# Mutations in a minibinder against a tetratricopeptide repeat-containing protein

The target is a tetratricopeptide repeat-containing protein. Its binding site is largely helical and centers on the stretch from Arg33 to Asn57, where leucines lie among polar and charged side chains, with Arg67, Tyr80 and Leu156 also nearby.

Target sequence: MKKWMFFGALLCLGLGGCATHGCDTSAPGSPCRADYLLYQNDMLQAKLLINERREENYELASALLKRAAKQDATGEAEFYQAVLLIRLGADEHQVNDMLKESADRKYPLAIALLAERTATRDQEKALIYRSQYDELDVAKSGYPSFAQALIVVNKLVARNK

The binder has 63 residues and faces the target with helix 1, helix 3 and its C-terminal tail.

Starting binder sequence: MRSRGERYIYRTFERLKRFVRRRYGEFSPEDKKFFEKMMKDVDPDNPEDILEFMREFIQRFIP

Predicted structure:
């Protein structure tokens, strides 16, 4: 089959510019690597801004998180967006929807926070979230147990240090 | 010469250093030693090394 010859003509494309196959995120100096490093830096900057606890910087933090969410597969960006929503007193439905997006990607802190937020309304659902946490591979993380995850999220969502 | 992306990484690193400086008294002696060792080991001319340092720092100290 000689289809690759026609591919060359039709997709020539755009392929030079679209040749995402040559876009190795581990290759120093590549455009894909540069975009990956920018995404990582967006997350780090946003987390710093959030932990500085200066409300005038939350709009910037939110914008960085929304940009990072385009590449982030872990749910971290949505989790920190939910932290900002909570600190700003956003509607509970909006907060829970953001946390569910994060938990759907198995982000540990979102699952832990949903378990806690659900516990007073629906104990069975809260136990499901707790069970989901217990199945996570978090032994080498900063929150290797559910109790430690709760300590972390409760500090993050508190308005005061 | 640094690229635009590299300058952004260095600006974030400066923000992290200011964050630590303002809160240094809150760190235990063990955490101060750990931070100082991480700072000694990071290559200041390598933006990827700086990103890895920042990720490790934030994971440990800034949930």
């Amino acid at each position: 089959m000689k289809k690759w010859m026609f591919f060359g003509a039709l997709l020539c494309l755009g392929l030079g510019g679209c040749a995402t196959h040559g876009c190795d995120t581990s290759a120093p100096g590549s455009p894909c690597r540069a975009d990956y490093l920018l995404y990582q830096n967006d997350m780090l900057q946003a987390k710093l801004l959030i932990n500085e606890r200066r409300e005038e910087n939350y709009e910037l933090a939110s914008a960085l998180l929304k940009r990072a969410a385009k590449q982030d597969a872990t749910g971290e960006a949505e989790f920190y967006q939910a932290v900002l929503l909570i600190r700003l007193g956003a509607d509970e439905h909006q907060v829970n929807d953001m946390l569910k997006e994060s938990a759907d990607r198995k982000y540990p802190l979102a699952i832990a926070l949903l378990a806690e937020r659900t516990a007073t309304r629906d104990q069975e659902k809260a136990l499901i979230y707790r069970s989901q946490y217990d199945e996570l591979d978090v032994a080498k993380s900063g929150y290797p147990s559910f109790a430690q995850a709760l300590i972390v999220v409760n500090k993050l969502v508190a308005r005061n240090k | 010469m640094r690229s635009r992306g590299e300058r952004y990484i260095y600006r974030t690193f400066e923000r992290l250093k200011r964050f630590v400086r303002r809160r240094y008294g809150e760190f235990s002696p063990e955490d101060k030693k750990f931070f100082e060792k991480m700072m000694k080991d990071v290559d200041p001319d390598n933006p990827e090394d700086i990103l890895e340092f920042m990720r490790e720092f934030i994971q440990r100290f800034i949930p």

All structures and binding outcomes described here come from prediction, and none has been measured. Each mutant is built on and compared with the baseline, the best design up to that point. Mutations always refer to the binder.

## 1. Arg15→Gln/Arg55→Lys

Arg15, in helix 1, lies against target Leu48 and Leu49 and forms a salt bridge with target Glu52. Arg55, in helix 3, rests on target Leu44. Predicted binding is essentially unchanged, and the starting design remains the baseline.

Gln15 gives up the salt bridge and leucine contacts but hydrogen bonds to target Gln45, while Lys55 still reaches Leu44. The salt bridge therefore seems replaceable, perhaps because the new bond compensates.

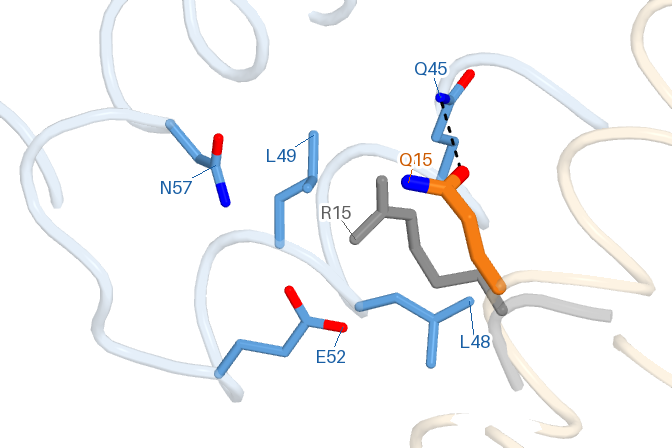
Arg15→Gln beside target Gln45, Leu48, Leu49 and Glu52, with the old side chain in gray, the new one in orange and target residues in blue. Here and below, any dashes link polar atoms that lie close in one sampled model; the text counts only contacts that most of the models share.

## 2. Ile9→His/Phe19→Asn/Glu48→Trp

In helix 1, Ile9 contacts target Asn41, and Phe19 lies across target Leu48, Asn51 and Glu52. Glu48, in helix 3, forms a salt bridge with target Arg33. The mutant shows a large predicted loss.

His9 only grazes Asn41. Asn19 keeps Leu48 and hydrogen bonds to Glu52 but loses Asn51, and Trp48 lies against target Arg33, Tyr36 and Leu37 with no charge to pair. Losing an aromatic surface and a salt bridge together may outweigh the new contacts.

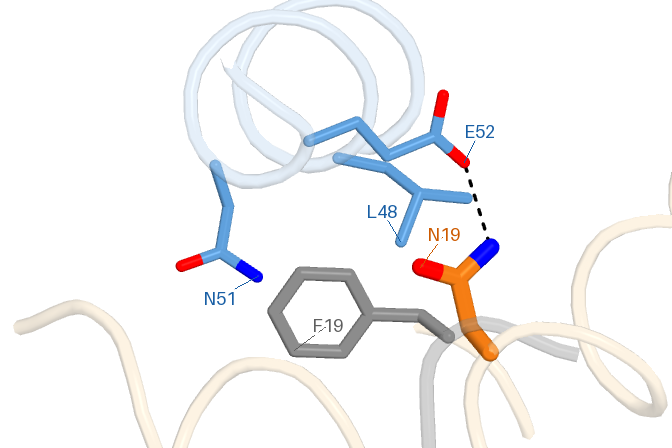
Phe19→Asn with target Leu48, Asn51 and Glu52.

## 3. Thr12→Arg/Pro63→Tyr

Thr12, in helix 1, sits against target Asn41 and Gln45 and hydrogen bonds to both. The terminal Pro63 contacts target Val152 and Leu156 and makes a backbone hydrogen bond to Tyr80. This mutant is expected to be a much weaker binder.

The prediction yields no reliable placement on the target, so new contacts cannot be described. Arginine may be too long for the close polar fit at position 12, although the tyrosine could also be responsible.

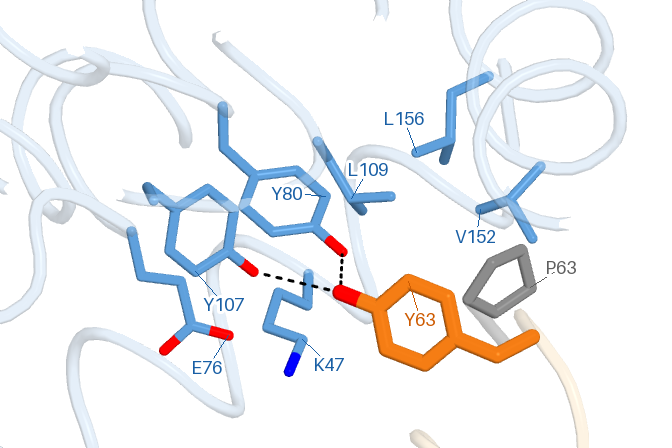
Pro63→Tyr with target residues including Tyr80, Val152 and Leu156.

## 4. Tyr8→Asn/Gln59→Asn

Tyr8, in helix 1, lies against target Leu38 and Asn41, with a hydrogen bond to Asp42 and a backbone hydrogen bond to Asn41. Gln59, in helix 3, has no persistent partner. The result is a predicted gain, and both mutations enter the baseline.

Asn8 retains only the backbone bond to Asn41, so the ring's contacts appear dispensable. Asn59 adds a hydrogen bond to target Lys47. Either this bond or the reduced bulk at position 8 could underlie the gain.

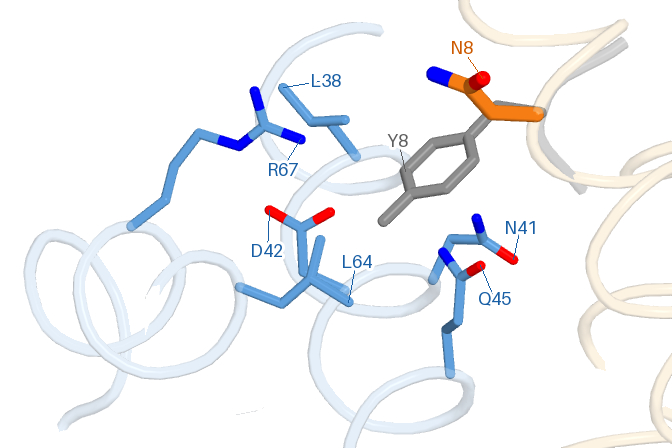
Tyr8→Asn with target residues including Leu38, Asn41 and Asp42.

## 5. Ile9→Val/Ile62→Val

Ile9 contacts target Asn41, and Ile62, in the tail, contacts target Asn51. Shortening both gives a predicted loss.

Each valine keeps the same partner, and binder Glu6 even gains a salt bridge with target Arg33. The contacts do not explain the result, though valine, one carbon smaller, may fill these spaces less completely.

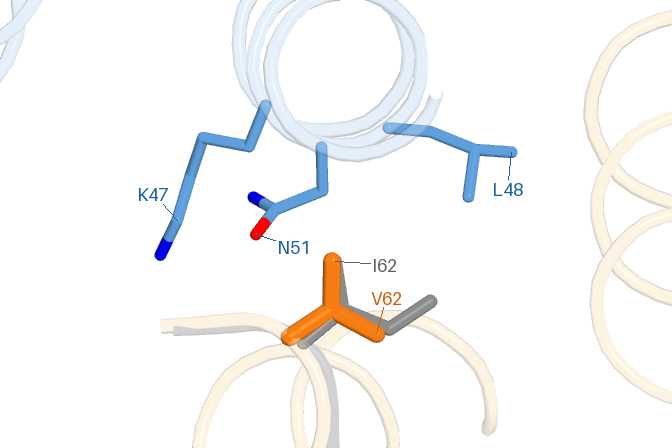
Ile62→Val with target Lys47, Leu48 and Asn51.

## 6. Leu51→Ser/Pro63→Ile

In the baseline, Leu51 of helix 3 nestles against target Leu37, Gln40 and Asn41. Pro63 touches target Val152, and its backbone hydrogen bonds to target Asn51 and Tyr80. A large predicted loss follows.

Ser51 makes only a hydrogen bond to Gln40, while Ile63 touches Val152 and Leu156 but lacks the backbone bonds. A small hydroxyl side chain is probably a poor substitute for leucine's nonpolar bulk, and the tail may add to the cost.

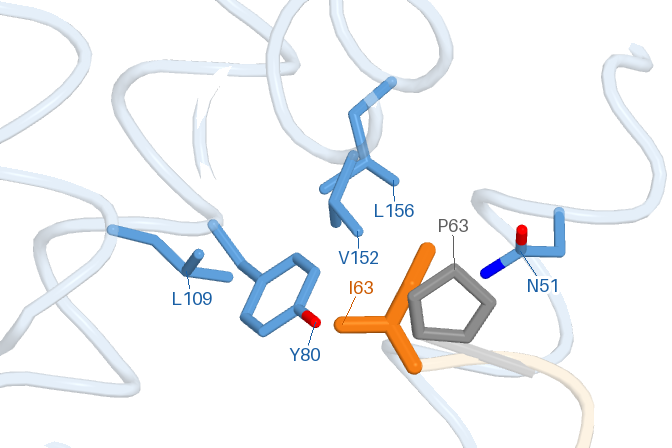
Pro63→Ile with target residues including Asn51, Tyr80, Val152 and Leu156.

## 7. Thr12→Ile/Leu16→Tyr/Arg23→Gln

All three positions lie in helix 1. Thr12 hydrogen bonds to target Asn41 and contacts Gln45, Leu16 meets target Leu48, and Arg23 sits near the similarly charged target Lys161. The mutant is expected to bind far more weakly.

No dependable bound arrangement emerges. Isoleucine branches like threonine but lacks its hydroxyl, so this second loss involving Thr12 is consistent with a need for a small hydrogen-bonding residue. The other mutations prevent a firm assignment.

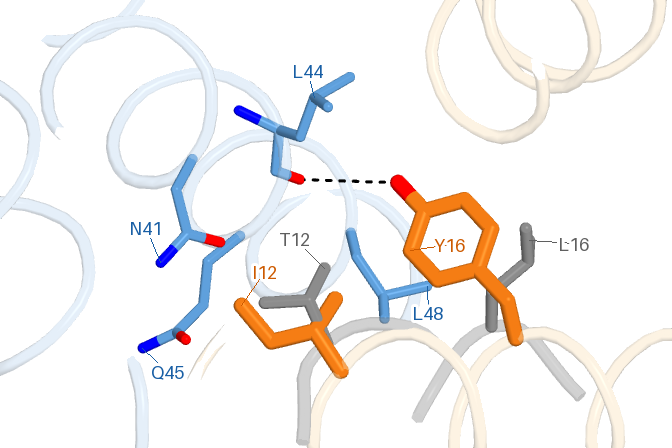
Thr12→Ile/Leu16→Tyr with target Asn41, Leu44, Gln45 and Leu48.

## 8. Asn8→Ser/Ile9→Gln/Arg22→Asp

Asn8 and Ile9 both engage target Asn41, through a backbone hydrogen bond and side-chain packing respectively. Farther along helix 1, Arg22 lies near another positive charge, target Arg54. The combination is a predicted loss.

The binder settles in a different position. Ser8 only brushes the target, Gln9 hydrogen bonds to Asn41, and Asp22 finds no lasting partner. Binder Leu51 loses target Leu37 and Asn41, which may cost more than any relief of charge repulsion returns.

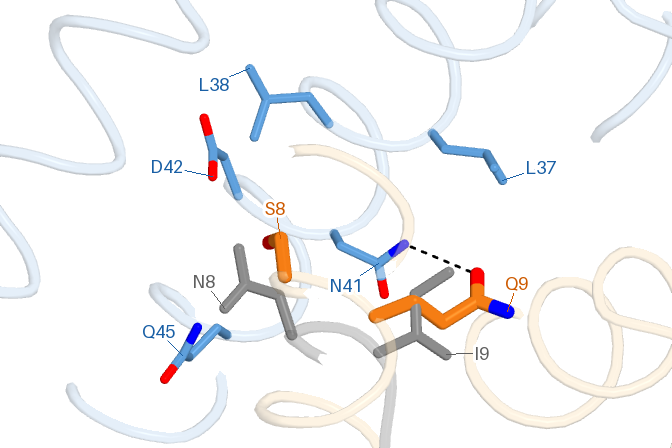
Asn8→Ser/Ile9→Gln with target Leu37, Leu38, Asn41, Asp42 and Gln45.

## 9. Asn8→Ser/Arg23→Leu

Asn8 supplies its backbone bond to target Asn41, and Arg23 lies close to target Lys161. The mutant is expected to be a weaker binder.

Ser8 keeps the backbone bond and adds another hydrogen bond to Asn41, while Leu23 stays clear of the target. These changes look favorable and leave the loss unexplained. Arg23 may have a role that its contacts do not reveal.

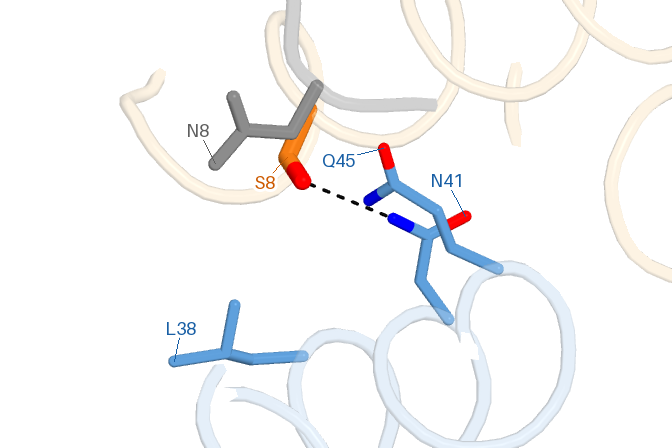
Asn8→Ser with target Leu38, Asn41 and Gln45.

## 10. Arg22→Asp/Arg23→Asn/Leu51→Thr

Arg22 and Arg23 sit near positive charges on target Arg54 and Lys161, and Leu51 fits against target Leu37, Gln40 and Asn41. Here the predicted loss is large.

Neither Asp22 nor Asn23 engages the target. Thr51 reaches only Gln40, and binder Arg55 loses target Leu44. As with serine, a short polar residue at position 51 seems to leave Leu37 poorly covered, though the arginine replacements may contribute.

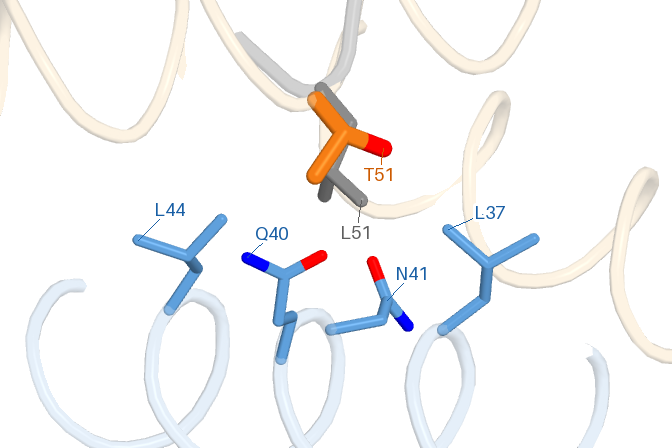
Leu51→Thr with target Leu37, Gln40, Asn41 and Leu44.

## 11. Asn8→Ala/Arg55→Gly/Ile62→Leu

Asn8 bonds to target Asn41 through its backbone, Arg55 rests on target Leu44, and Ile62 contacts target Asn51. Predicted binding stays about level, and the mutations are not carried forward.

Ala8 preserves the backbone bond, which requires no particular side chain, and Leu62 keeps Asn51. Gly55 scarcely reaches Leu44, and binder Met54 and Ile58 lose contact with target Leu44 and Leu48 respectively. The Arg55 side chain thus appears to contribute little, unless the other mutations offset its removal.

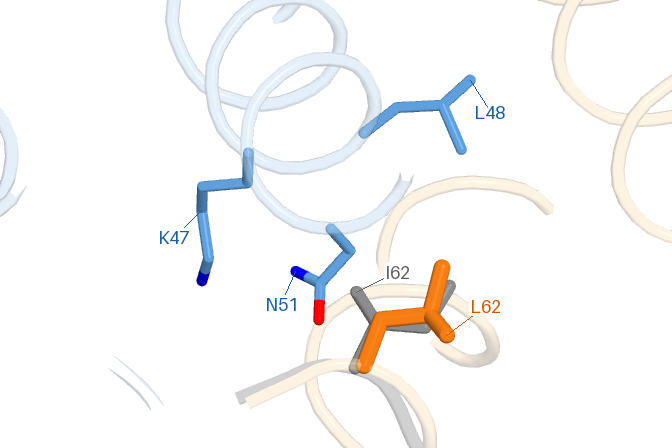
Ile62→Leu with target Lys47, Leu48 and Asn51.

## 12. Ile9→Leu/Glu52→Pro/Pro63→Ala

Ile9 touches target Asn41, and binder Glu52, in helix 3, has no regular partner. Pro63 holds the tail against target Asn51, Tyr80 and Val152. The outcome is a large predicted loss.

Leu9 keeps Asn41, but Ala63 loses the backbone bonds and only skims the surface. Pro52 remains off the target, while neighboring Leu51 trades target Leu37 and Asn41 for Tyr36. Proline lacks the amide hydrogen that helical bonding requires, so it may distort helix 3 at this contact.

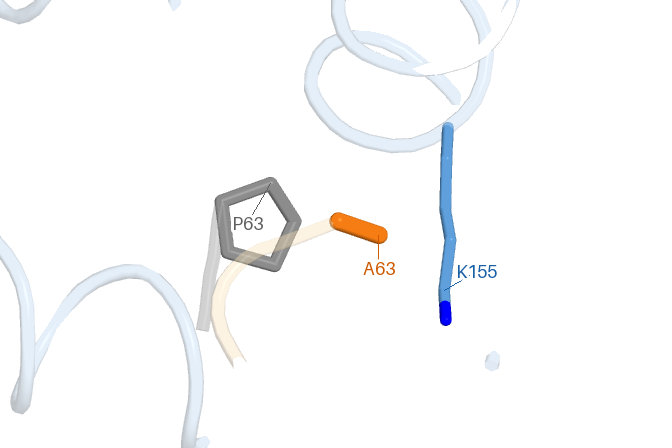
Pro63→Ala near target Lys155, with the old binder superimposed on the new pose.

## 13. Arg23→Ile/Glu48→Leu/Asp49→Glu

Arg23 is near target Lys161. In helix 3, Glu48 pairs with target Arg33 and touches Leu37, while Asp49 makes no sustained contact. A weaker binder is expected from these changes.

The binder moves on the target, with Ile23 and Glu49 both unengaged. Leu48 of the binder meets target Ser26 and Arg33 but cannot form a salt bridge. Binder Glu6 takes over that pairing, apparently without making up for the changes, and Ile58 loses target Leu48.

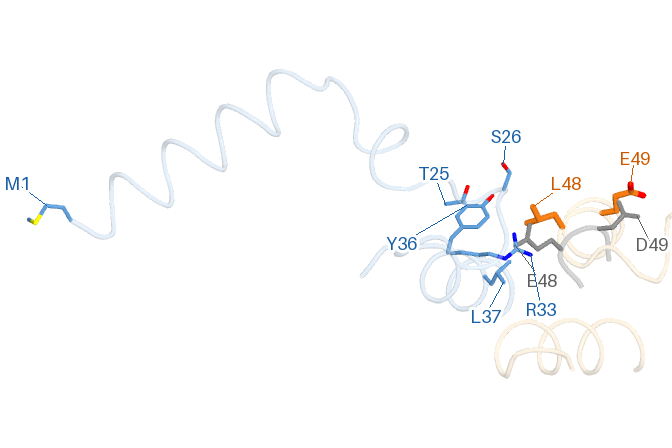
Glu48→Leu/Asp49→Glu with target residues including Ser26, Arg33 and Leu37.

## 14. Leu51→Asn/Met54→Val

Both residues belong to helix 3, where Leu51 contacts target Leu37, Gln40 and Asn41, and Met54 contacts target Leu44. The pair produces a large predicted loss.

Binder Asn51 hydrogen bonds to target Gln40 and the backbone of Leu37, and Val54 still touches Leu44. However, the bond from binder Asn8 to target Asn41 disappears. Asparagine is close to leucine in size, suggesting that position 51 needs nonpolar character, although valine's low helix propensity may also matter.

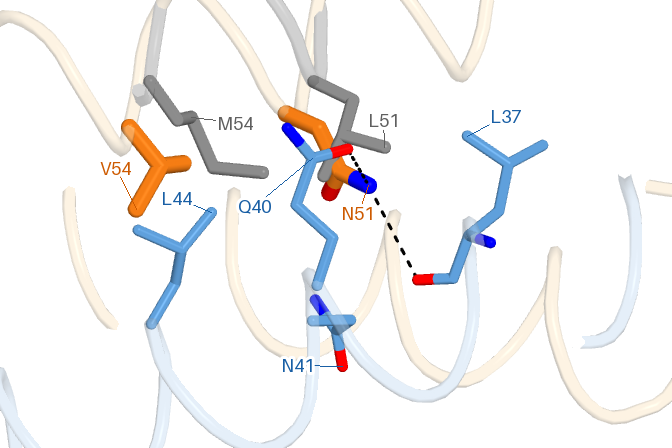
Leu51→Asn/Met54→Val with target Leu37, Gln40, Asn41 and Leu44.

## 15. Leu16→Asn/Arg23→Tyr/Glu56→Lys

Leu16 lies against target Leu48, Arg23 is near target Lys161, and Glu56 in helix 3 has no consistent partner. The mutant registers a predicted loss.

Asn16 still meets Leu48, Tyr23 only brushes target Asn51, and Lys56 remains unengaged. The contacts reveal no clear cause, though removing the like charge at position 23 again fails to coincide with a gain.

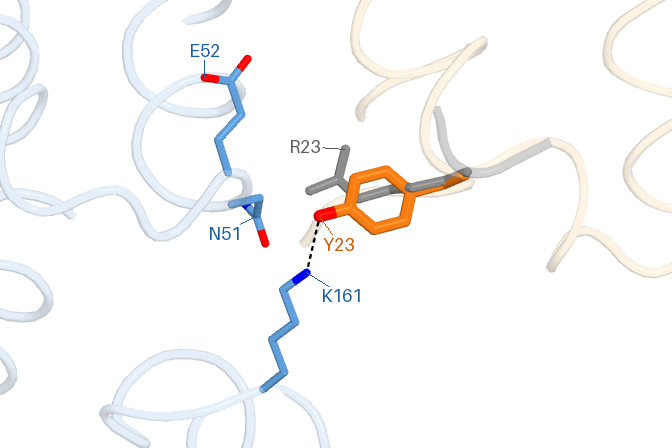
Arg23→Tyr with target Asn51, Glu52 and Lys161.

## 16. Arg2→Leu/Gly5→Thr/Asn8→Ala

Arg2, in the N-terminal loop, and Gly5, early in helix 1, have no lasting contact with the target. Asn8 makes its backbone bond to target Asn41. This mutant is expected to be a stronger binder and becomes the baseline.

Thr5 hydrogen bonds to the backbone of target Ala34 and lies against Leu37 and Leu38, a setting suited to its hydroxyl and methyl groups. Ala8 keeps the backbone bond, Leu2 stays off the target, and binder Thr12 regains its hydrogen bond to target Gln45. Thr5 is the most plausible source of the gain, particularly as Ala8 also appeared in an unimproved mutant, but it is not tested alone.

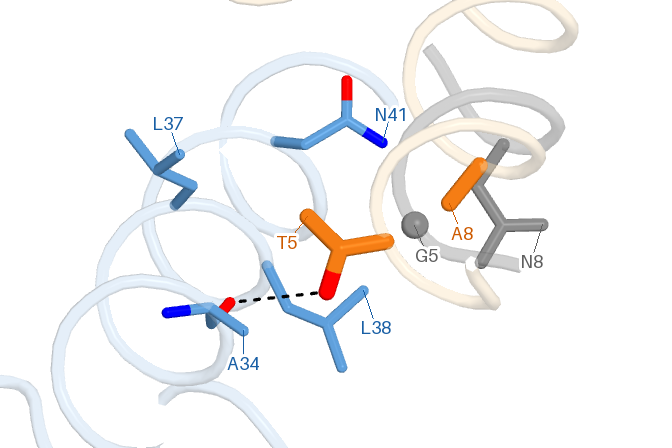
Gly5→Thr/Asn8→Ala with target Ala34, Leu37, Leu38 and Asn41.

## 17. Leu16→Gly/Phe61→Ala

Leu16 contacts target Leu48, whereas Phe61, late in helix 3, has no regular partner on the target. There is no clear predicted change, and the baseline stands.

Gly16 hardly reaches Leu48, Ala61 remains unengaged, and binder Phe19 loses target Asn51 and Glu52. In possible compensation, binder Arg55 meets target Gln40 and the Ile62 backbone bonds to target Lys47. The Leu16 side chain thus seems inessential to the modelled interface.

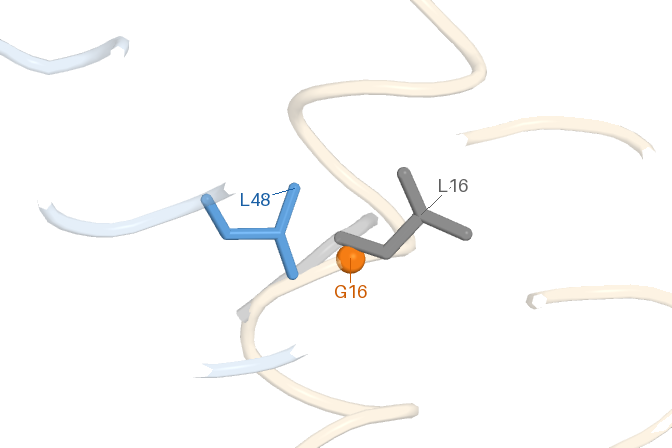
Leu16→Gly with target Leu48.

## 18. Leu16→Trp/Arg23→Asp/Asp31→Asn

Leu16 meets target Leu48, Arg23 now only grazes target Asn51 and Glu52, and Asp31 in helix 2 makes no persistent contact. The result is a predicted loss.

Despite its size, Trp16 makes only glancing contact with Leu48. Asp23 forms no salt bridge with target Lys161, and Asn31 stays unengaged. Binder Phe19 loses target Glu52 and Pro63 loses target Leu156. Since glycine is tolerated at position 16, crowding by tryptophan or removal of Arg23 is a likelier cause than the missing leucine.

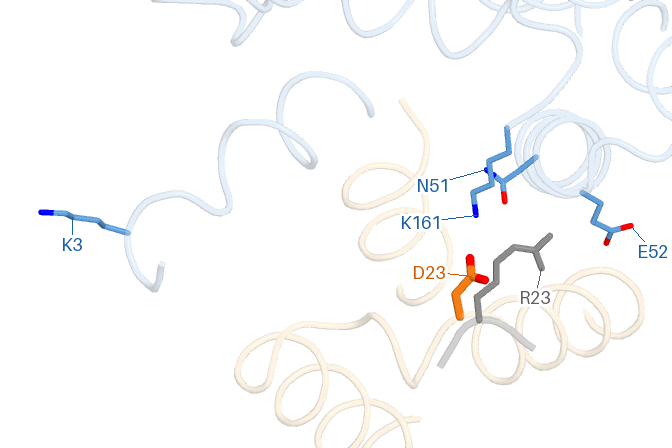
Arg23→Asp with target Lys3, Asn51, Glu52 and Lys161.

## The final design and what the target favors

The best design is mutant 16, which carries Arg2→Leu/Gly5→Thr/Tyr8→Ala/Gln59→Asn relative to the start. It shows a large predicted gain over the starting design, with a confidently modelled interface.

Final binder sequence: MLSRTERAIYRTFERLKRFVRRRYGEFSPEDKKFFEKMMKDVDPDNPEDILEFMREFINRFIP

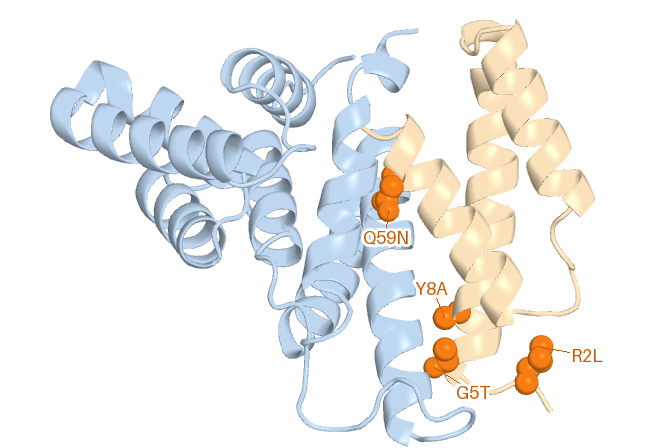
The final complex, with the target in pale blue, the binder in pale orange and side chains that differ from the start as orange spheres.

Because every mutant combines mutations, preferences at single positions are inferences. Along helix 1, the predictions favor threonine at position 5 against target Ala34, Leu37 and Leu38, and alanine or asparagine at position 8, where the backbone bonds to target Asn41. They also favor keeping Ile9 beside Asn41 and the small, hydrogen-bonding Thr12 between Asn41 and Gln45. Binder Arg15 and Phe19 cover the region around target Leu48 and Glu52, although glutamine is tolerated at position 15.

On helix 3, the clearest preference is for nonpolar Leu51 against target Leu37, Gln40 and Asn41, with acidic Glu48 facing target Arg33. Ile58, never varied, covers target Leu44, Lys47 and Leu48. In the tail, the predictions favor isoleucine or leucine at position 62 beside target Asn51, and proline at position 63 beside target Leu156. Positions 16 and 55 can accept glycine, and the hydrogen bond from Asn59 to target Lys47 does not persist in the final model.

The predictions disfavor polar residues at position 51, proline within helix 3, large aromatics at position 16, and replacement of Thr12, Glu48 or Pro63. They also give no support to removing Arg22 or Arg23 to relieve apparent charge repulsion, since every mutant that does so is expected to be a weaker binder.